The surface that this nanobody covered on its target, an antitoxin Xre/MbcA/ParS-like toxin-binding domain-containing protein from Dyella, was a patch of aromatic and aliphatic side chains presented by helices and bordered by loops and polar groups. Every structure and every binding outcome described here came from computational prediction, and none was measured.

Target sequence: MSNSLLLRILALAERIEPDREAIWEWFFRTPISPYGRTAYELGQDGEGDAVIAFLERAIEASNTSHLDVIPAQAGIL

Starting nanobody sequence: QLQLVESGGGLVQAGGSMRLSCAASRNVIIVLMGWHRQAPGKQRELVAKIKGGETNYADSVKGRFTISRDNTKNTVYLQMNSLKVEDTAVYYCAALTLGDTDPYWGQGTQVTVSS

A model of the two together, with the target as the first chain:
Amino acid sequence: MSNSLLLRILALAERIEPDREAIWEWFFRTPISPYGRTAYELGQDGEGDAVIAFLERAIEASNTSHLDVIPAQAGIL
Amino acid sequence: QLQLVESGGGLVQAGGSMRLSCAASRNVIIVLMGWHRQAPGKQRELVAKIKGGETNYADSVKGRFTISRDNTKNTVYLQMNSLKVEDTAVYYCAALTLGDTDPYWGQGTQVTVSS
């Protein structure tokens, strides 16, 4: 994985989680749905754009109107 | 599978206080965590949410309710002060994690405020 890709992944993750140790644990150990693979594994396999897209979706979900974001499934009921 | 476990609900008199807790069953990065409530015959509504250190509240609870997160980041609290009968509802914890595209929901805890 390129150095620029790694820095971009970490910068996006840091917008969600300020704890650097937690980001590294996530990067190496947390499988990302639907891929079932970690950000490290995806980046090593040339799938870094998938990690970027996932992080951008997570950031967008967190930045939408604060009254509308979490209950997307709950609003169905 | 991640579970959210709510606790702290029950019966309280108007003007009273109550604290709800929501704990994640395993260590995960929480993108966004919050509380929703649903009173009988009403739509479920967002009460409070926390993202990192940033908190947001529904207008109906501002100044009375406080959302906070513990140092482990796996538990969120809702401190409810100056409770009103109108706060009677089932309260649901919800969380988005940095591993799944769908939020997780707790099973809910009943809060009943008697006059």

Residues were numbered sequentially along each chain, not by an antibody scheme. In the starting design, CDR3 lay against target Trp26, Phe54 and Leu55 and hydrogen bonded to target Ser33. CDR1 reached target Ile16, Glu17 and Trp26, CDR2 hydrogen bonded to target Ser62 and Asn63, and framework Trp105 rested on target Ile70 and Pro71. Each mutant was made from and compared with the current lead, initially the starting design. All substitutions were in the binder.

The first mutant changed Leu98 to Val in CDR3. The leucine had nestled against target Trp26, Phe54 and Leu55, with a hydrogen bond from its backbone to Trp26. Predicted binding was much weaker, and the nanobody could not be placed reliably on the target. Valine, though also hydrophobic, was probably too short to fill the space among these side chains.

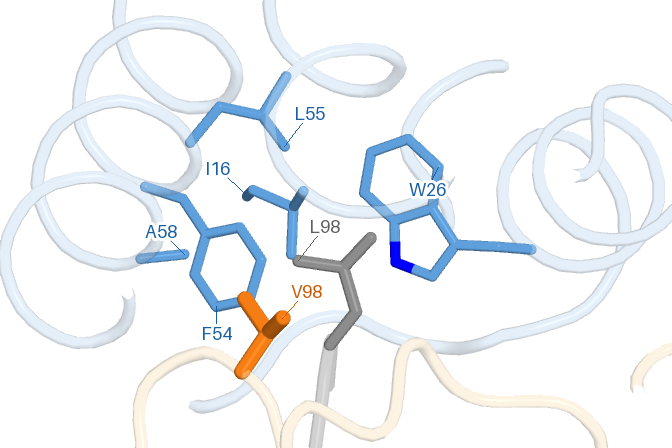
Leu98 to Val near target Trp26, Phe54 and Leu55, with the old side chain gray, the new one orange and target residues blue. Each close-up shows one of several predicted models, with close polar atoms joined by dashes; some don't hold up in repeat predictions, and the text doesn't count them.

Further along CDR3, Asp100 to Ile replaced a residue that hydrogen bonded to target Ser33. This weakened predicted binding. No dependable model of the complex emerged, but a side chain unable to form hydrogen bonds may have been a poor neighbor for the serine.

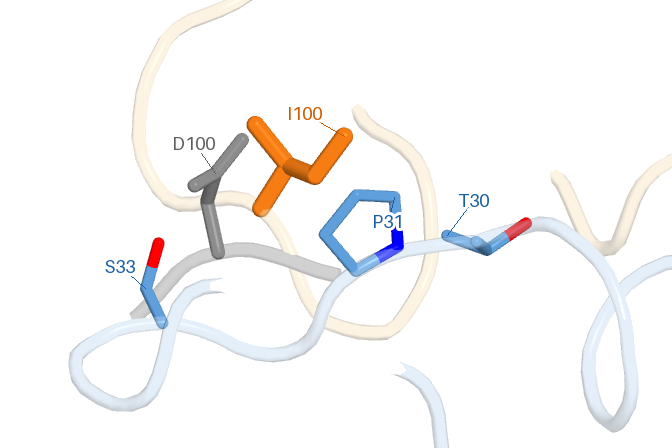
Asp100 to Ile, with target Thr30, Pro31 and Ser33.

In CDR1, Leu32 to Tyr altered a side chain that leaned on target Val69. The mutant was predicted to bind more weakly, and its position on the target was uncertain. A long, rigid aromatic side chain may have fitted less easily beside this target loop than leucine did.

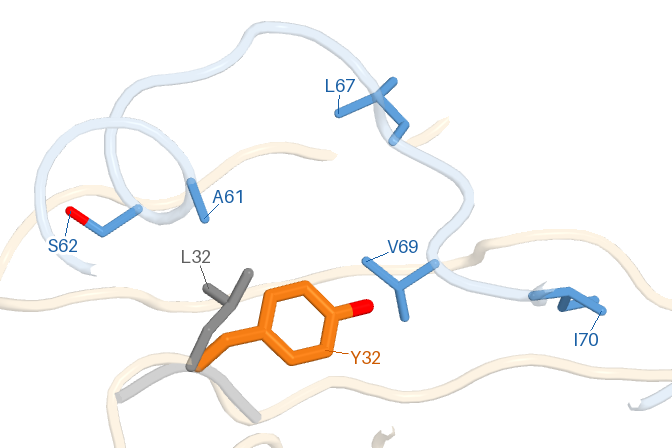
Leu32 to Tyr, with target Leu67, Val69 and Ile70.

One mutant combined Gly52 to Arg in CDR2 with Gly99 to Glu in CDR3. Gly52 had made no consistent contact, while Gly99 shared a backbone-to-backbone hydrogen bond with target Ser33. Predicted binding became much stronger, and both substitutions passed into the current lead. Arg52 hydrogen bonded to the backbone of target Arg15, and Glu99 kept the bond to Ser33. Arginine's long reach plausibly added an anchor, and replacing glycines may also have steadied the loops, but neither substitution was tested alone.

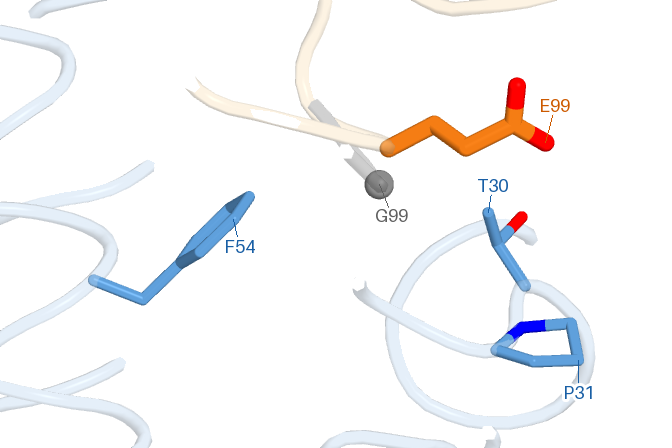
Gly99 to Glu, with target Thr30, Pro31 and Phe54.

Thr97 to Ala shortened a CDR3 residue that only grazed target Phe54. Predicted binding was essentially unchanged, so the current lead kept threonine. Ala97 had no lasting contact with the target, while binder His36 gained a hydrogen bond to the backbone of target Leu67. The threonine side chain apparently contributed little.

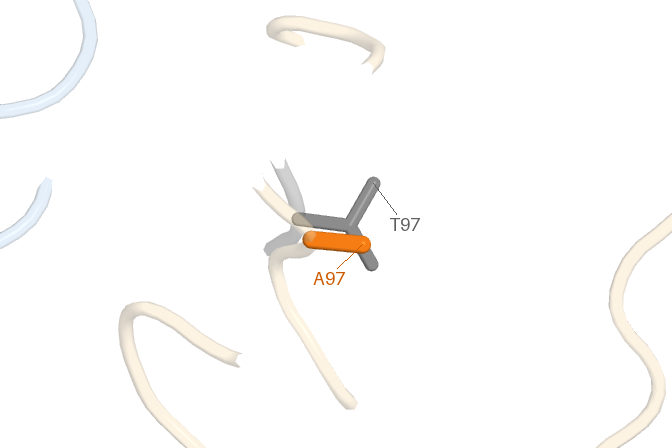
Thr97 to Ala, with no target residue near enough to be drawn.

Leu96 to Gln and Leu98 to Asp were made together in CDR3. Leu96 had brushed target Ala58 and Ala61, and Leu98 in the current lead sat against target Ile16, Trp26 and Leu55, still bonding to Trp26 through its backbone. The result was far weaker predicted binding, with no trustworthy placement of the binder. Burying a carboxylate among hydrophobic residues was a likely cause, although the glutamine could have contributed.

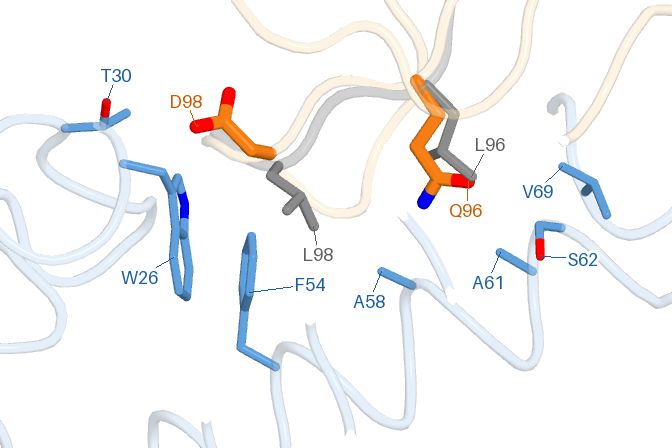
Leu96 to Gln and Leu98 to Asp, laid onto the earlier design's pose, with target Trp26, Phe54, Ala58 and Ala61.

Another pair, Arg52 to Asp and Leu98 to Gln, replaced both the arginine bonded to the backbone of target Arg15 and the leucine lying against target Ile16, Trp26 and Leu55. Binding was predicted to be much weaker, and the modelled complex was too uncertain to read. Aspartate lacked arginine's reach and hydrogen bond donors, and glutamine brought a polar amide to a nonpolar site. Either could have accounted for the loss.

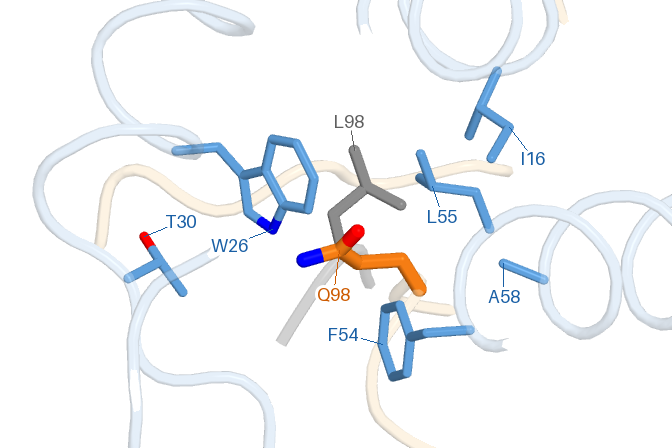
Leu98 to Gln, with target Ile16, Trp26, Phe54 and Leu55.

Leu98 to Arg, made alone, changed the same contact with target Ile16, Trp26 and Leu55. Predicted binding weakened sharply, and no clear binding arrangement was found. The hydrophobic patch probably could not accommodate arginine's length and charge. Taken with the valine mutant, this suggested that both shape and nonpolar character mattered here.

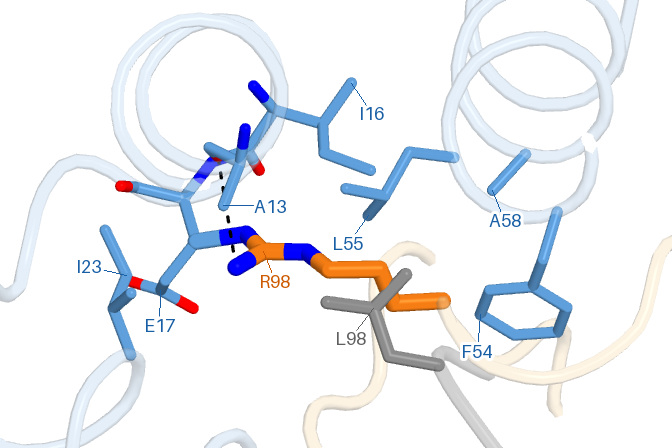
Leu98 to Arg, with target Ile16, Glu17, Ile23, Phe54 and Leu55.

In CDR1, Ile29 to Pro was paired with Leu32 to Ile. Ile29 had rested on target Glu17, Ala22 and Trp26, whereas Leu32 now only skimmed target Ser62. Predicted binding stayed about level, and neither substitution was kept. Pro29 still met Glu17 and Trp26, and Ile32 lay against target Leu67. Both positions seemed to accept another compact, nonpolar side chain, at least in combination.

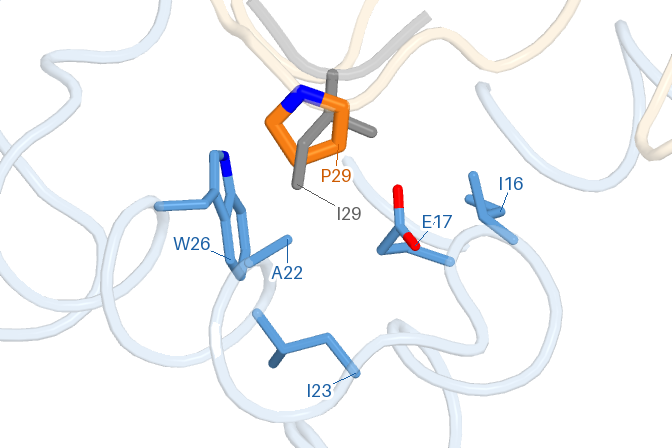
Ile29 to Pro, with target Glu17, Ala22 and Trp26.

Ile29 to Lys came with Lys49 to Thr in CDR2. The isoleucine had covered target Glu17, Ala22 and Trp26, and Lys49 had lightly touched target Thr64 and His66. This mutant had far weaker predicted binding. The nanobody shifted, leaving Lys29 in faint contact with Glu17 and Ala22 and Thr49 just reaching target Leu67, while binder Leu98 lost target Leu55. Losing nonpolar cover over Trp26 may have unsettled the site, but the two substitutions could not be separated.

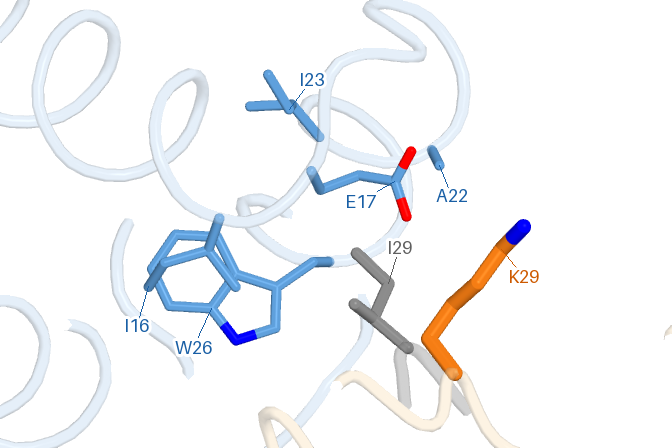
Ile29 to Lys, with target Glu17, Ala22 and Trp26.

Met33 to Ala trimmed a CDR1 residue with no persistent target contact. Predicted binding was stronger, and the mutant became the current lead. Ala33 itself only grazed target Leu67, but binder Arg44 now met target Ile70 and binder Lys49 hydrogen bonded to target Ser65. The benefit was probably indirect, with the smaller side chain letting this stretch of the target settle against the nanobody.

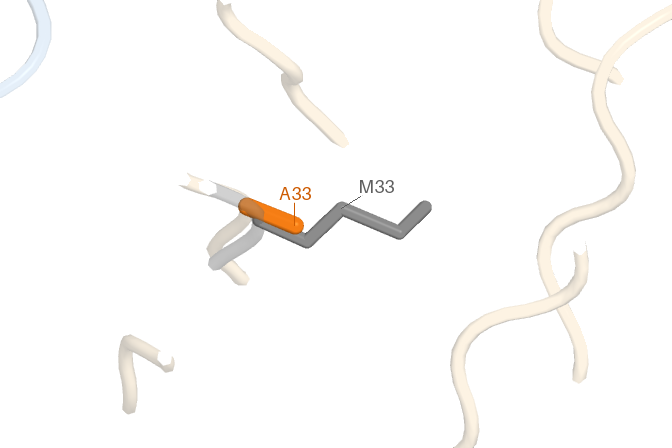
Met33 to Ala, with no target residue close enough to appear.

In CDR3, Thr101 to Leu changed a residue lying against target Phe54, Arg57 and Ala58. The substitution strengthened predicted binding and was carried forward. Leu101 touched the same residues, and its larger nonpolar surface probably covered the phenyl ring, the alanine and the arginine's aliphatic stem more fully. Elsewhere, binder Val31 gained contact with target Ala58, and binder Lys51 bonded to the backbone of target Ser62. The recently gained contacts of binder Arg44 and Lys49 disappeared, as did that of binder Leu96 with target Ala61.

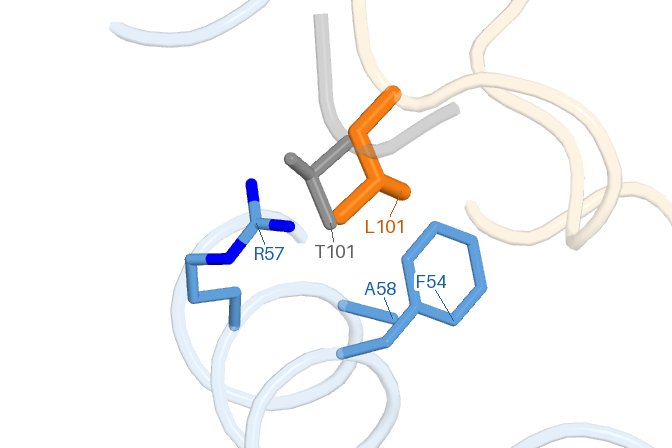
Thr101 to Leu, with target Phe54, Arg57 and Ala58.

Leu32 to Glu replaced a CDR1 side chain that by then made only glancing contact with target Ala61. Weaker predicted binding followed. Glu32 hydrogen bonded to target Ser65 and lay against Ser65 and Leu67, but binder Ile29 lost target Ala22 and binder Lys51 lost its bond to target Asn63. The new hydrogen bond may not have repaid those losses and the cost of drawing a charged group out of water.

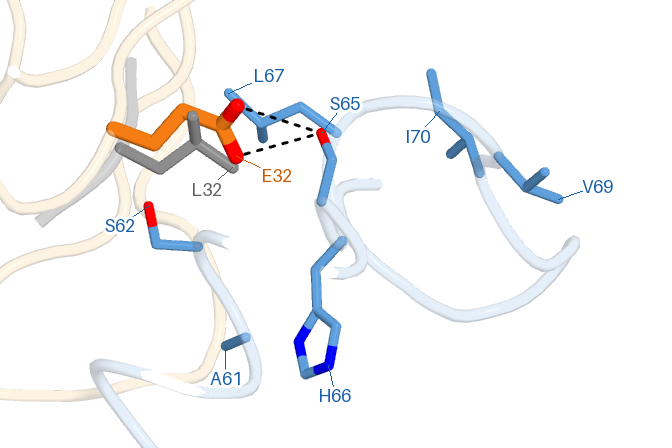
Leu32 to Glu, with target Ala61, Ser65 and Leu67.

Leu101 to Val shortened the side chain covering target Phe54, Arg57 and Ala58. Predicted binding was weaker than for the current lead. Val101 kept Phe54 but otherwise met target Pro34 and Tyr35, and formed a backbone-to-backbone hydrogen bond with target Ser33. Binder Leu98 lost target Leu55, and binder Glu99 lost target Thr30. Valine seemed too short to hold CDR3 in the same position against the helix.

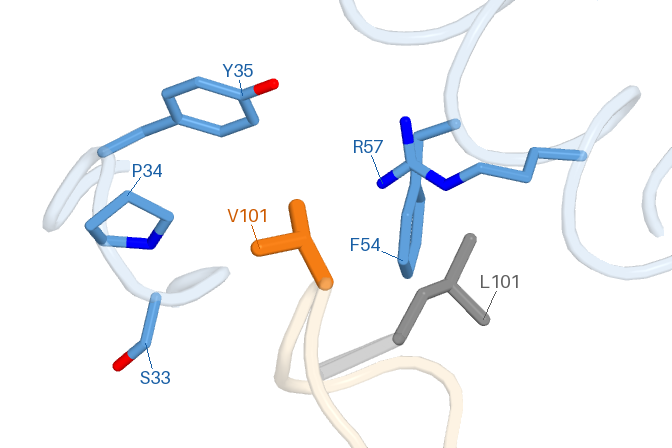
Leu101 to Val, with the old binder laid onto the new pose, near target Ser33, Pro34, Tyr35 and Phe54.

Val31 to Tyr enlarged a CDR1 residue seated against target Ile16 and Ala58. The prediction was for weaker binding. Tyr31 kept both contacts and added target Ser62, while binder Arg69 and Lys73 formed salt bridges with target Glu17 and Asp19, respectively. However, binder Leu98 lost target Phe54 and Leu55, and binder Lys51 lost its bond to target Asn63. The ring probably propped the nanobody away from the hydrophobic patch, at a cost the salt bridges did not offset.

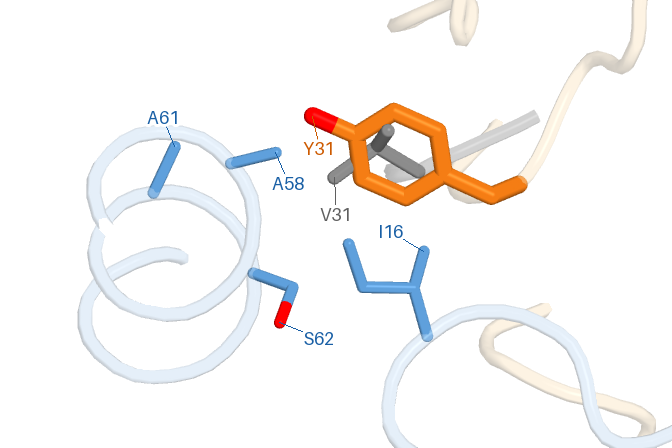
Val31 to Tyr, with target Ile16, Ala58, Ala61 and Ser62.

Asp100 to Gln removed the charge from a CDR3 residue resting on target Ser33. There was no appreciable change in predicted binding, and aspartate was retained. Gln100 lightly touched target Ser33 and Phe54, and binder Arg52 lost contact with target Ile16. Set beside the isoleucine mutant, made in an earlier background, this suggested that polarity mattered more here than charge.

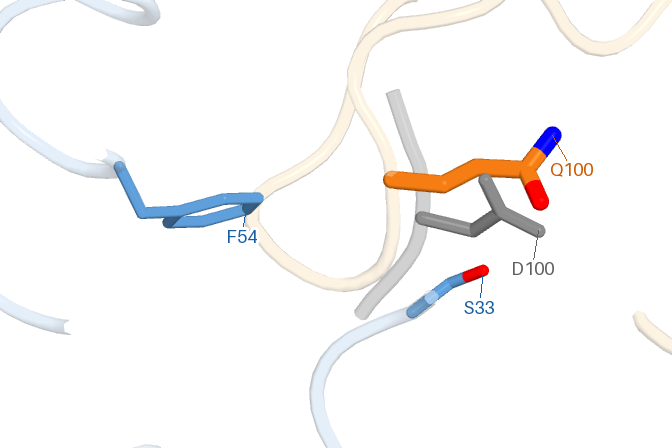
Asp100 to Gln, with target Ser33 and Phe54.

Leu101 to Tyr put an aromatic ring where leucine met target Phe54, Arg57 and Ala58. Predicted binding came out weaker. Tyr101 lay against target Pro34, Phe54 and Arg57 and bonded backbone to backbone with target Ser33, but no longer touched Ala58, and binder Arg52 lost target Ile16. Like valine, tyrosine traded some helix contact for the neighboring loop, which suggested that leucine's shape suited the helix better.

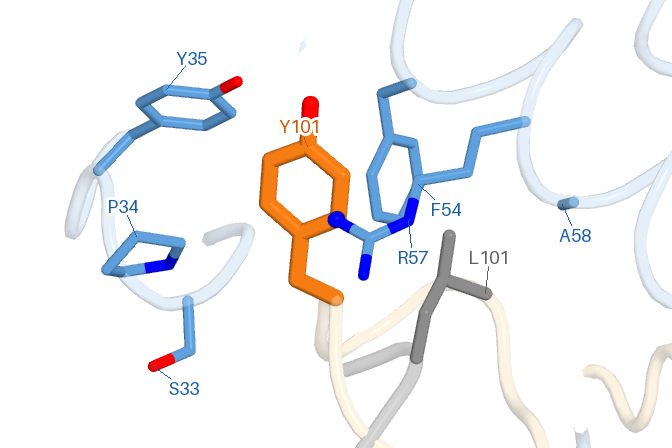
Leu101 to Tyr, with target Ser33, Pro34, Phe54, Arg57 and Ala58.

The highest-ranked design in the series carried Met33 to Ala, Gly52 to Arg, Gly99 to Glu and Thr101 to Leu. Its predicted binding was much stronger than that of the starting design, and its interface was modelled with confidence.

Final nanobody sequence: QLQLVESGGGLVQAGGSMRLSCAASRNVIIVLAGWHRQAPGKQRELVAKIKRGETNYADSVKGRFTISRDNTKNTVYLQMNSLKVEDTAVYYCAALTLEDLDPYWGQGTQVTVSS

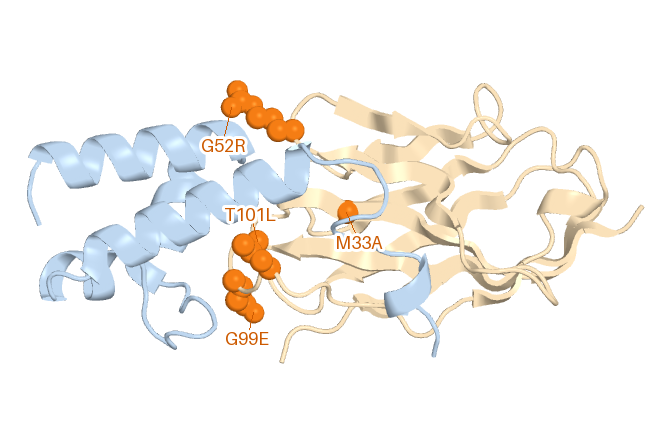
The whole final complex, with the target pale blue, the binder pale orange and side chains that differ from the start as orange spheres.

Overall, the predictions favored a binder that covered the target's hydrophobic patch with aliphatic side chains of matching size. Binder Leu98 on target Trp26, Phe54 and Leu55 was central, and every mutant that replaced it had much weaker predicted binding. Leucine was also preferred at binder position 101, over target Phe54, Arg57 and Ala58. In CDR1, the predictions favored compact nonpolar residues at 29, 31 and 32, and alanine over methionine at 33. Framework Trp105, never varied, remained against target Ile70.

Around that core, the favored design used hydrogen bonds, often to the target's backbone. Binder Lys51 bonded to target Ser62 and Asn63, Arg52 now bonded to target Glu14 while lying on Ile16 and Pro18, and Glu99 paired its backbone with target Ser33 while touching Thr30. Either aspartate or glutamine served at binder position 100. The predictions disfavored a shorter or charged residue at 98, tyrosine at 31, 32 or 101, valine at 101, glutamate at 32 and isoleucine at 100. New polar contacts did not strengthen predicted binding when they came at the expense of the packing around binder Leu98.